# Mutating a three-helix minibinder against a bacterial glutathione binding-like protein

The starting design is a 73-residue minibinder that lays three helices against a mostly helical surface of a bacterial glutathione binding-like protein.

Target: VFKDRAMGKFKYVDSQLAGKDYLMGKQFTVADGYLFVMLAWADRMKFDLSGLSNLKAYQARIAARPGVQAALKMEGLLAA

Starting binder: SPAERDFAELARLESRSRAARSKRERAEAVEEIKTYKERKLSRMRRQVSDPRAKRILQILIELARDIAEIFAS

Folding the sequences together gives this model.
């Protein structure tokens, strides 16, 4: 039940990312940080997000930010 | 940036949640993260004036609740 609700919301977010770099447009905001963590949780819970191409591209874009990489590395969440 | 510094705090909380050894400890860590996210996203939602931005943030708040419930169960 919760998994189906979450998947529907991921589909909505995917549609809203079409043509945008970040959720609010051109700026990385706290909203992007939270979504990135929720995507990491979804991956651990084996959500199938493979069809959500905007969301997958977004995830890679956030992961590439130096500040995000530094934080993940410091906490042991990113392999060196 | 302030957003990346806030993410560093979230990453620390996520790391602690992964280190939790019991179901109770995991649920406590998840609730802390969920509360933090909802407070931050809710504040941002009140501060933005664009109705589309408000809707996106509301969906994220609801998504965070759904995910946290799955993770804690």

Helix 1 reaches the target's F36, V68 and E75, helix 2 crosses its Y34 and W41, and helix 3 runs from its M24 to its F2 and M45. All structures and effects here are computed predictions of the interface, not measurements. Each round mutates the baseline, meaning the best design so far.

## Helices 1 and 3

Round 1 changes E to Q at position 62 and D to K at position 66. Both original residues meet the target's K9, D66 through a salt bridge, and D66 also touches its A6. The predicted verdict is inconsequential. Q62 hydrogen-bonds to K9, while K66 loses the bridge and sits near the target's like-charged R5. Either the bridge matters little or the new bond compensates.

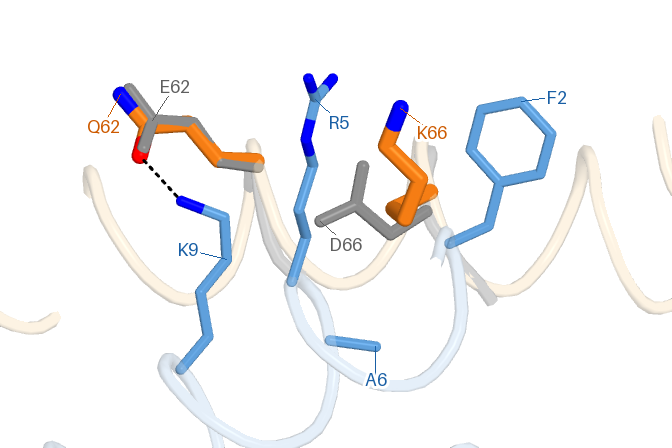
D66K and E62Q beside the target's R5, A6 and K9, with old side chains gray, new ones orange and target residues blue. In every panel, a dashed line is a polar contact in that particular model; the text counts only contacts that most of the models share.

Round 2 changes F to L at position 7 and Y to E at position 36. F7 fills a hydrophobic pocket formed by the target's G33, F36, V37, V68, A71 and L72, and Y36 leans on its Y34. Carrying these, the binder is predicted to bind worse than the baseline. L7 reaches only G33 and V68, and E36 trades packing for a backbone hydrogen bond to Y34. An underfilled pocket is a plausible cause, though either mutation could contribute.

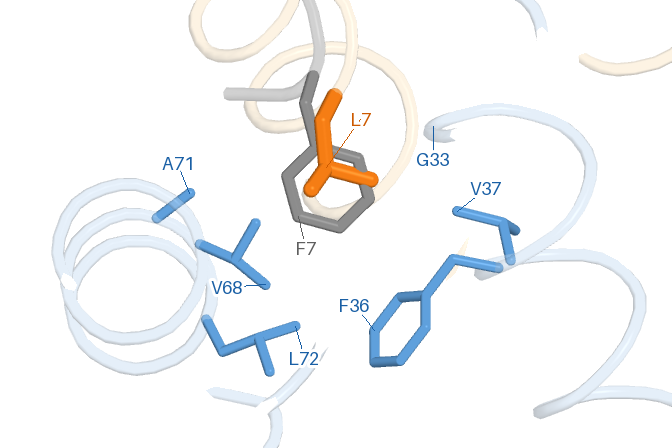
F7L among the target's G33, F36, V37, V68, A71 and L72.

Round 3 changes D to F at position 6, L to D at 63 and D to M at 66. On the target, D6 touches V30, L63 nestles among A6, K9, F10 and M38, and D66 pairs with K9. Next to the baseline, this variant is expected to bind far worse. F6 keeps V30, and M66 lies against the target's F2, R5 and A6. D63 bridges to K9 but loses A6 and F10. I suspect the cost of placing a carboxylate in a largely nonpolar site.

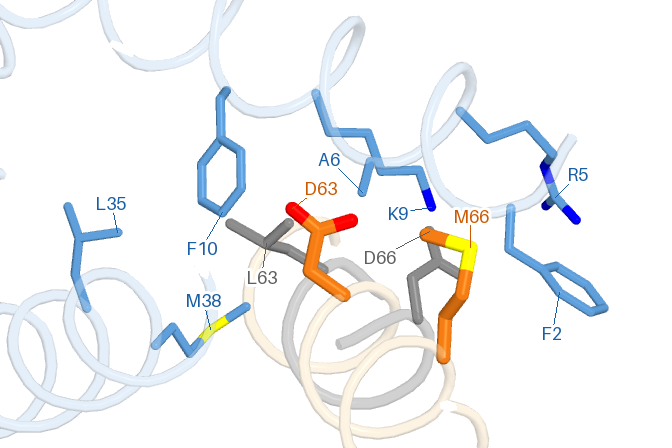
L63D and D66M near the target's F2, R5, A6, K9, F10 and M38.

Round 4 changes R to K at position 12, which touches the target's E75, and I to L at 67, which contacts its F10, W41, M45 and F47. The computed effect is negligible. K12 stays with E75, and L67 keeps those partners and adds the target's M38. Both mutations preserve the side chain's character, which probably explains the tie.

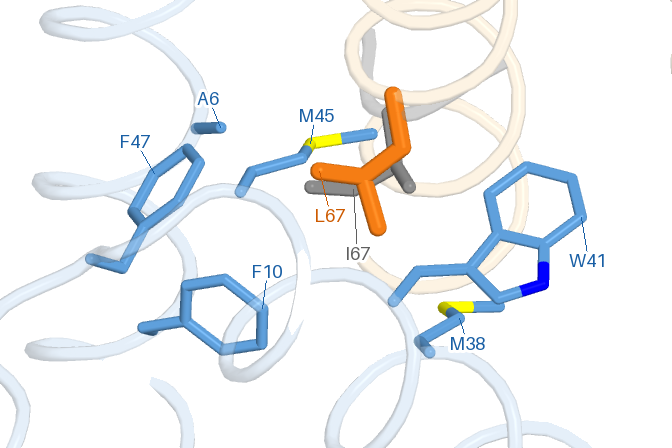
I67L amid the target's F10, M38, W41, M45 and F47.

## Helix 2 and the flanking helices

Round 5 changes V to F at position 30, K to Q at 37 and R to I at 55. These positions touch the target's W41, Y34 and Y12, respectively. With all three, the binder is predicted to bind like the baseline. Each replacement keeps the same aromatic partner, suggesting that these contacts accept more than one side chain.

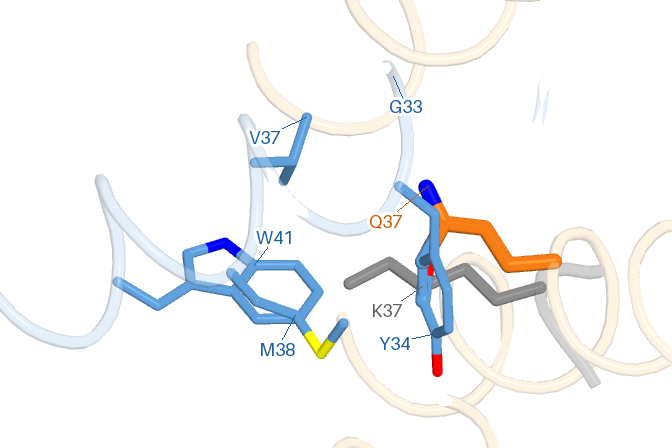
K37Q near the target's Y34, V37, M38 and W41.

Round 6 changes A to K at position 8, which only grazes the target's A71, and R to W at 55, which rests on its Y12. Against the baseline, modelled binding is about equal. K8 now reaches A71 properly, and W55 still meets only Y12. Both seem to be rim positions where the added bulk buys little.

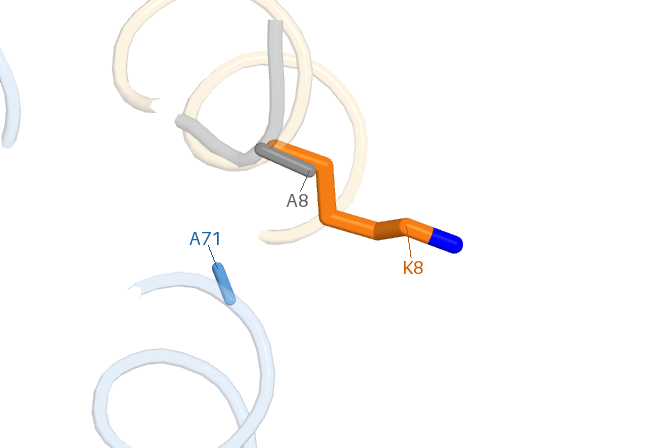
A8K beside the target's A71.

## The helix 1 face and its neighbours

Round 7 changes F to V at position 7, I to L at 59 and E to Y at 62. F7 occupies the pocket, I59 touches the target's K9 and Y12, and E62 touches K9. The prediction comes out detrimental. L59 and Y62 keep their partners, but V7 contacts only the target's F28, G33 and V68. Valine is probably too short to reach the rest of the pocket.

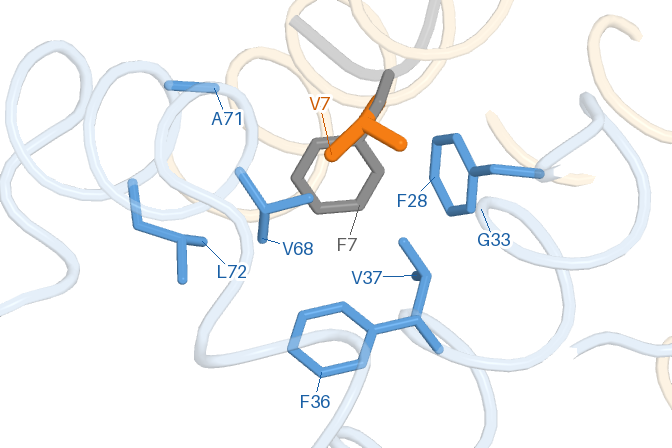
F7V with the target's F28, G33, F36, V68 and L72.

Round 8 changes A to M at position 11 and F to S at 71. A11 touches the target's A71 and E75, and F71 covers its W41, R44 and M45. So mutated, the binder is expected to match the baseline. M11 exchanges A71 for the target's V37, while S71 gives up the ring's packing and hydrogen-bonds to W41. That ring may be dispensable, or the new contacts may offset its loss.

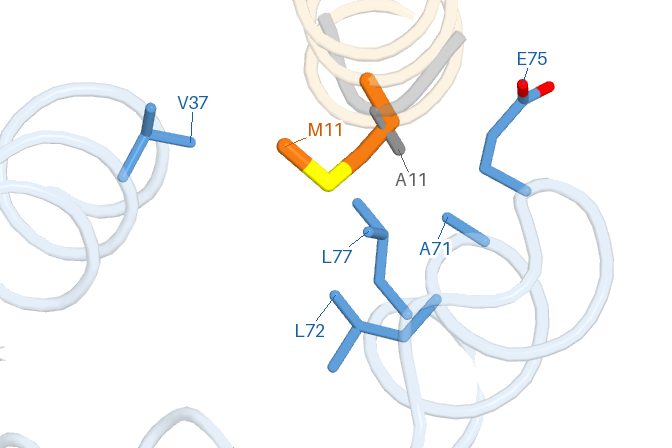
A11M near the target's V37, A71, L72 and E75.

Round 9 changes F to Q at position 7, in the pocket, and A to Y at 11, beside the target's A71 and E75. Compared with the baseline, predicted binding is worse. Q7 retains only the target's G33, and Y11 takes over its F36, V37, A71 and L72. Apparently a ring arriving one helical turn away does not make up for a polar residue at position 7.

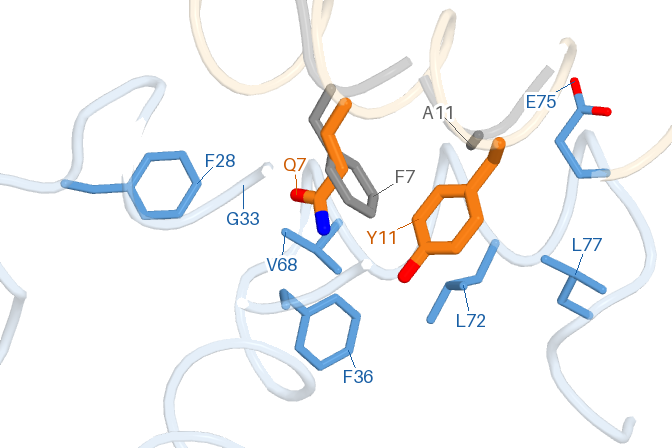
F7Q and A11Y by the target's G33, F36, V68, L72 and E75.

Round 10 changes E to D at position 14 and R to I at 18. E14 hydrogen-bonds to the target's W41, bridges to its R44 and touches its L77. R18 lies against L77 and the like-charged R44. The computed verdict is neutral. D14 keeps both polar interactions, and I18 keeps the packing without the charge, so the repulsion was probably mild.

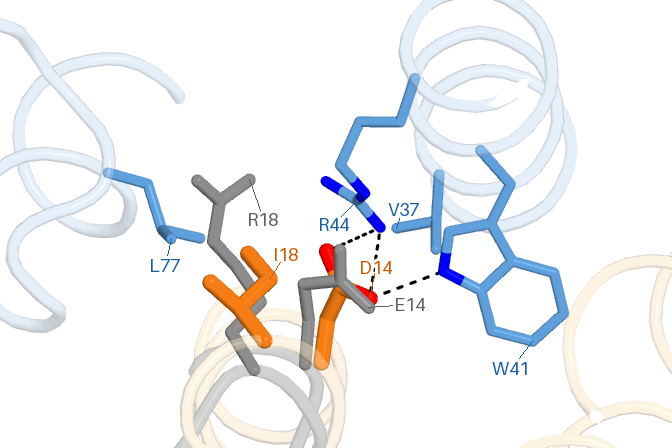
E14D and R18I near the target's V37, W41, R44 and L77.

Round 11 changes F to M at position 7, S to Y at 17 and L to W at 60. F7 sits in the pocket, S17 skims the target's R44, and L60 contacts its L23, A31 and L35. Carrying these, the binder is predicted to bind far worse than the baseline. M7 loses the target's V37 and A71, Y17 finds no stable partner, and W60 shifts to the target's L35 and M38. A poorer pocket fit and an oversized tryptophan could both contribute.

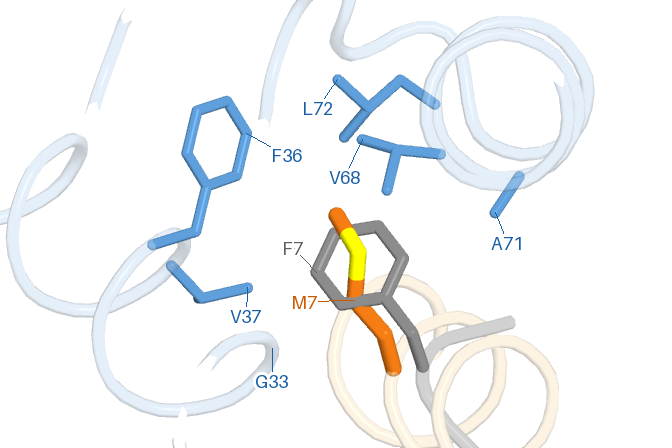
M7 replacing F7 among the target's G33, F36, V37, V68, A71 and L72.

Round 12 changes R to S at position 12, E to L at 14 and K to A at 40. On the target, R12 touches E75, E14 bonds to W41 and R44, and K40 touches Y34. Next to the baseline, the variant should bind equally well by prediction. S12 and A40 make little contact, and L14 settles against the target's A40 and L77. The polar bonds at position 14 look replaceable by nonpolar packing.

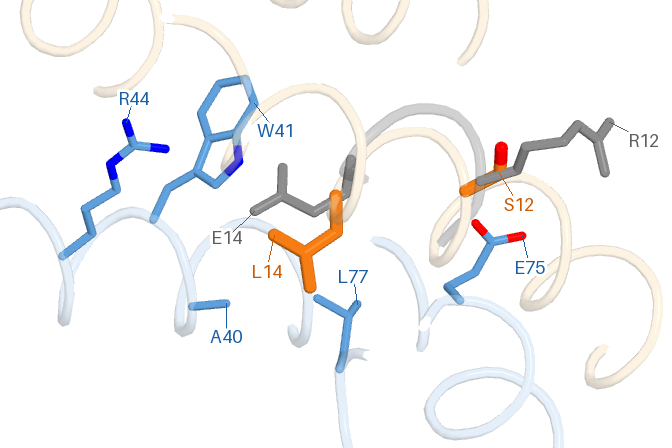
E14L and R12S near the target's A40, W41, R44, E75 and L77.

Round 13 changes E to Q at position 4 and K to F at 37. E4 touches the target's F28 and G67 and bridges to its R65, while K37 rests on its Y34. The modelled effect is inconsequential. Q4 hydrogen-bonds to the G67 backbone, and F37 touches the target's V30 and Y34. This salt bridge also appears optional.

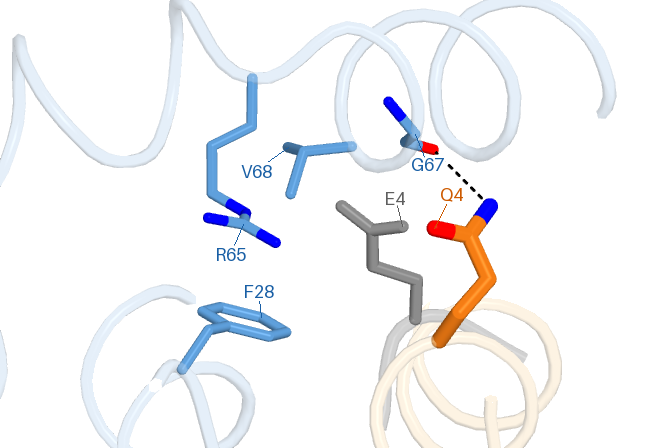
E4Q beside the target's F28, R65 and G67.

## Helix 3 and the surface around the target's Y34 and W41

Round 14 changes E to H at position 4, L to S at 63 and I to F at 70. On the target, E4 pairs with R65, L63 contacts A6, K9, F10 and M38, and I70 contacts F2, K3, M45 and F47. With these, the binder is expected to bind worse than the baseline. H4 hydrogen-bonds to R65, but S63 keeps only M38, and F70 only F2 and M45. Lost helix 3 packing is the likely reason, consistent with round 3.

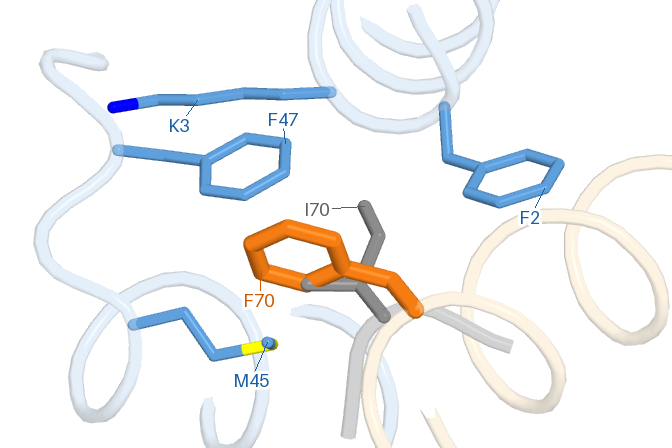
I70F among the target's F2, K3, M45 and F47.

Round 15 changes K to G at position 40, which touches the target's Y34, and E to N at 62, which touches its K9. Relative to the baseline, predicted binding is better, and this variant becomes the baseline. G40 makes almost no contact, and N62 stays with K9. Elsewhere, the binder's D6 reaches Y34 and its A64 reaches the target's M38. A subtle reseating is possible, but the contacts give no clear explanation.

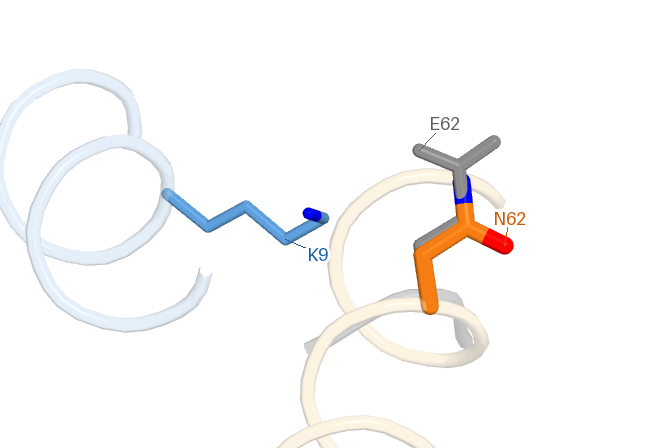
E62N beside the target's K9.

Round 16 changes V to I at position 30, I to L at 70 and F to Y at 71. On the target, V30 touches W41, I70 touches F2, K3, M45 and F47, and F71 covers W41, R44 and M45. The predicted verdict is beneficial, so all three carry forward. Each keeps its partners, Y71 adds a hydrogen bond to R44, and the binder's I67 picks up the target's F10 and F47 while losing its M38. The new hydroxyl and a snugger fit may both help.

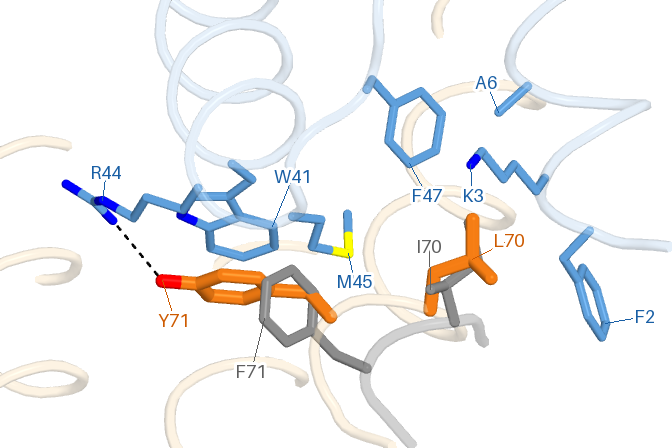
I70L and F71Y near the target's F2, K3, W41, R44, M45 and F47.

Round 17 changes A to F at position 8, which grazes the target's A71, and I to Y at 30, which touches its W41. Carrying this pair, the binder is predicted to bind far worse than the baseline. F8 spreads over the target's A70, A71 and M74, and Y30 keeps W41. However, the binder's Y71 loses its bond to the target's R44, and its I67 loses the target's F10 and F47. The rings may unsettle helix 3, though bulk alone is a weak explanation, since F30 was tolerated in round 5.

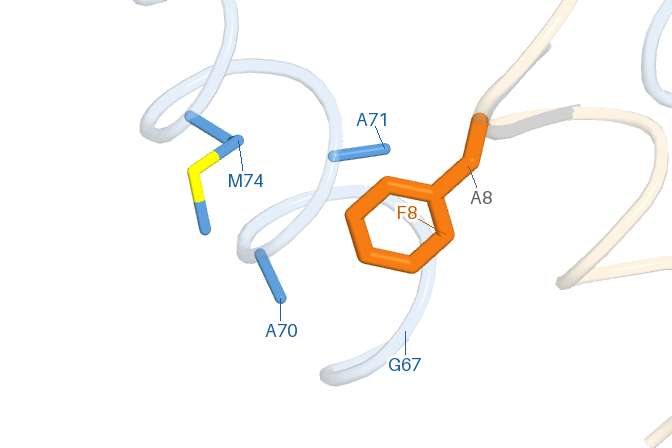
A8F by the target's A70, A71 and M74.

Round 18 changes K to A at position 37, which rests on the target's Y34, and A to I at 64, which touches its M38. Next to the baseline, the variant is expected to bind better, and both mutations stay. A37 keeps Y34, I64 reaches M38 and the target's W41, and the binder's I67 gains M38 and the target's A42 while losing its F47. Isoleucine plausibly fills a nonpolar gap, perhaps with room freed by the shorter residue at 37.

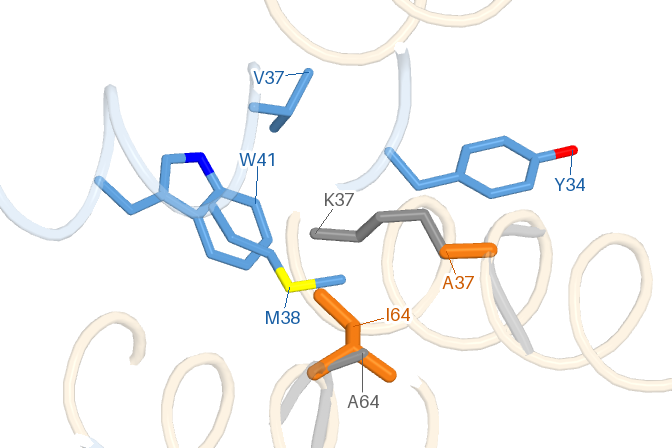
K37A and A64I near the target's Y34, V37, M38 and W41.

## What this target wants from a binder

The best design overall combines the mutations from rounds 15, 16 and 18. It is predicted to bind far better than the starting design, with a confidently modelled interface.

Final binder: SPAERDFAELARLESRSRAARSKRERAEAIEEIKTYAERGLSRMRRQVSDPRAKRILQILINLIRDIAELYAS

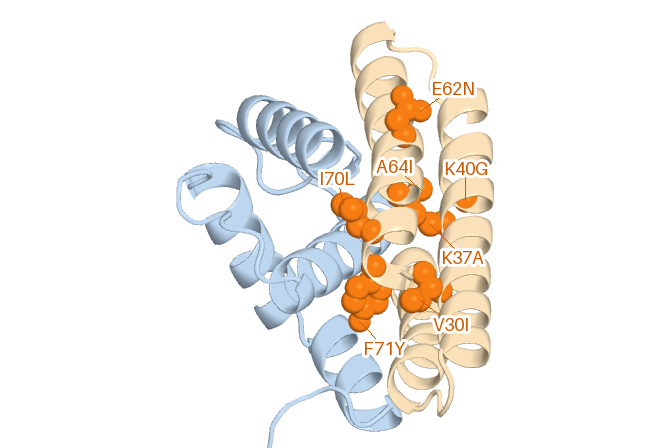
The final complex, with the target pale blue, the binder pale orange and side chains that differ from the start shown as orange spheres.

Mutations always came in groups, so credit to single positions is an inference. The predictions favor phenylalanine at binder position 7, filling the pocket by the target's F36, V68 and L72. They also favor an aliphatic helix 3 face, with L63, I64, I or L at 67, and L70 covering the target's F10, M38, W41, M45 and F47. Binder Y71 can add a hydrogen bond to the target's R44. On helix 2, the preferred combination has I30 against the target's W41 and small residues at 37 and 40 near its Y34.

The binder's charged residues at 4, 12, 14, 18, 55, 62 and 66 look negotiable. The predictions argue against replacing F7 or putting a small polar or acidic residue at 63. They also suggest caution with added aromatic bulk, particularly W60, F70 and the pairing of F8 with Y30.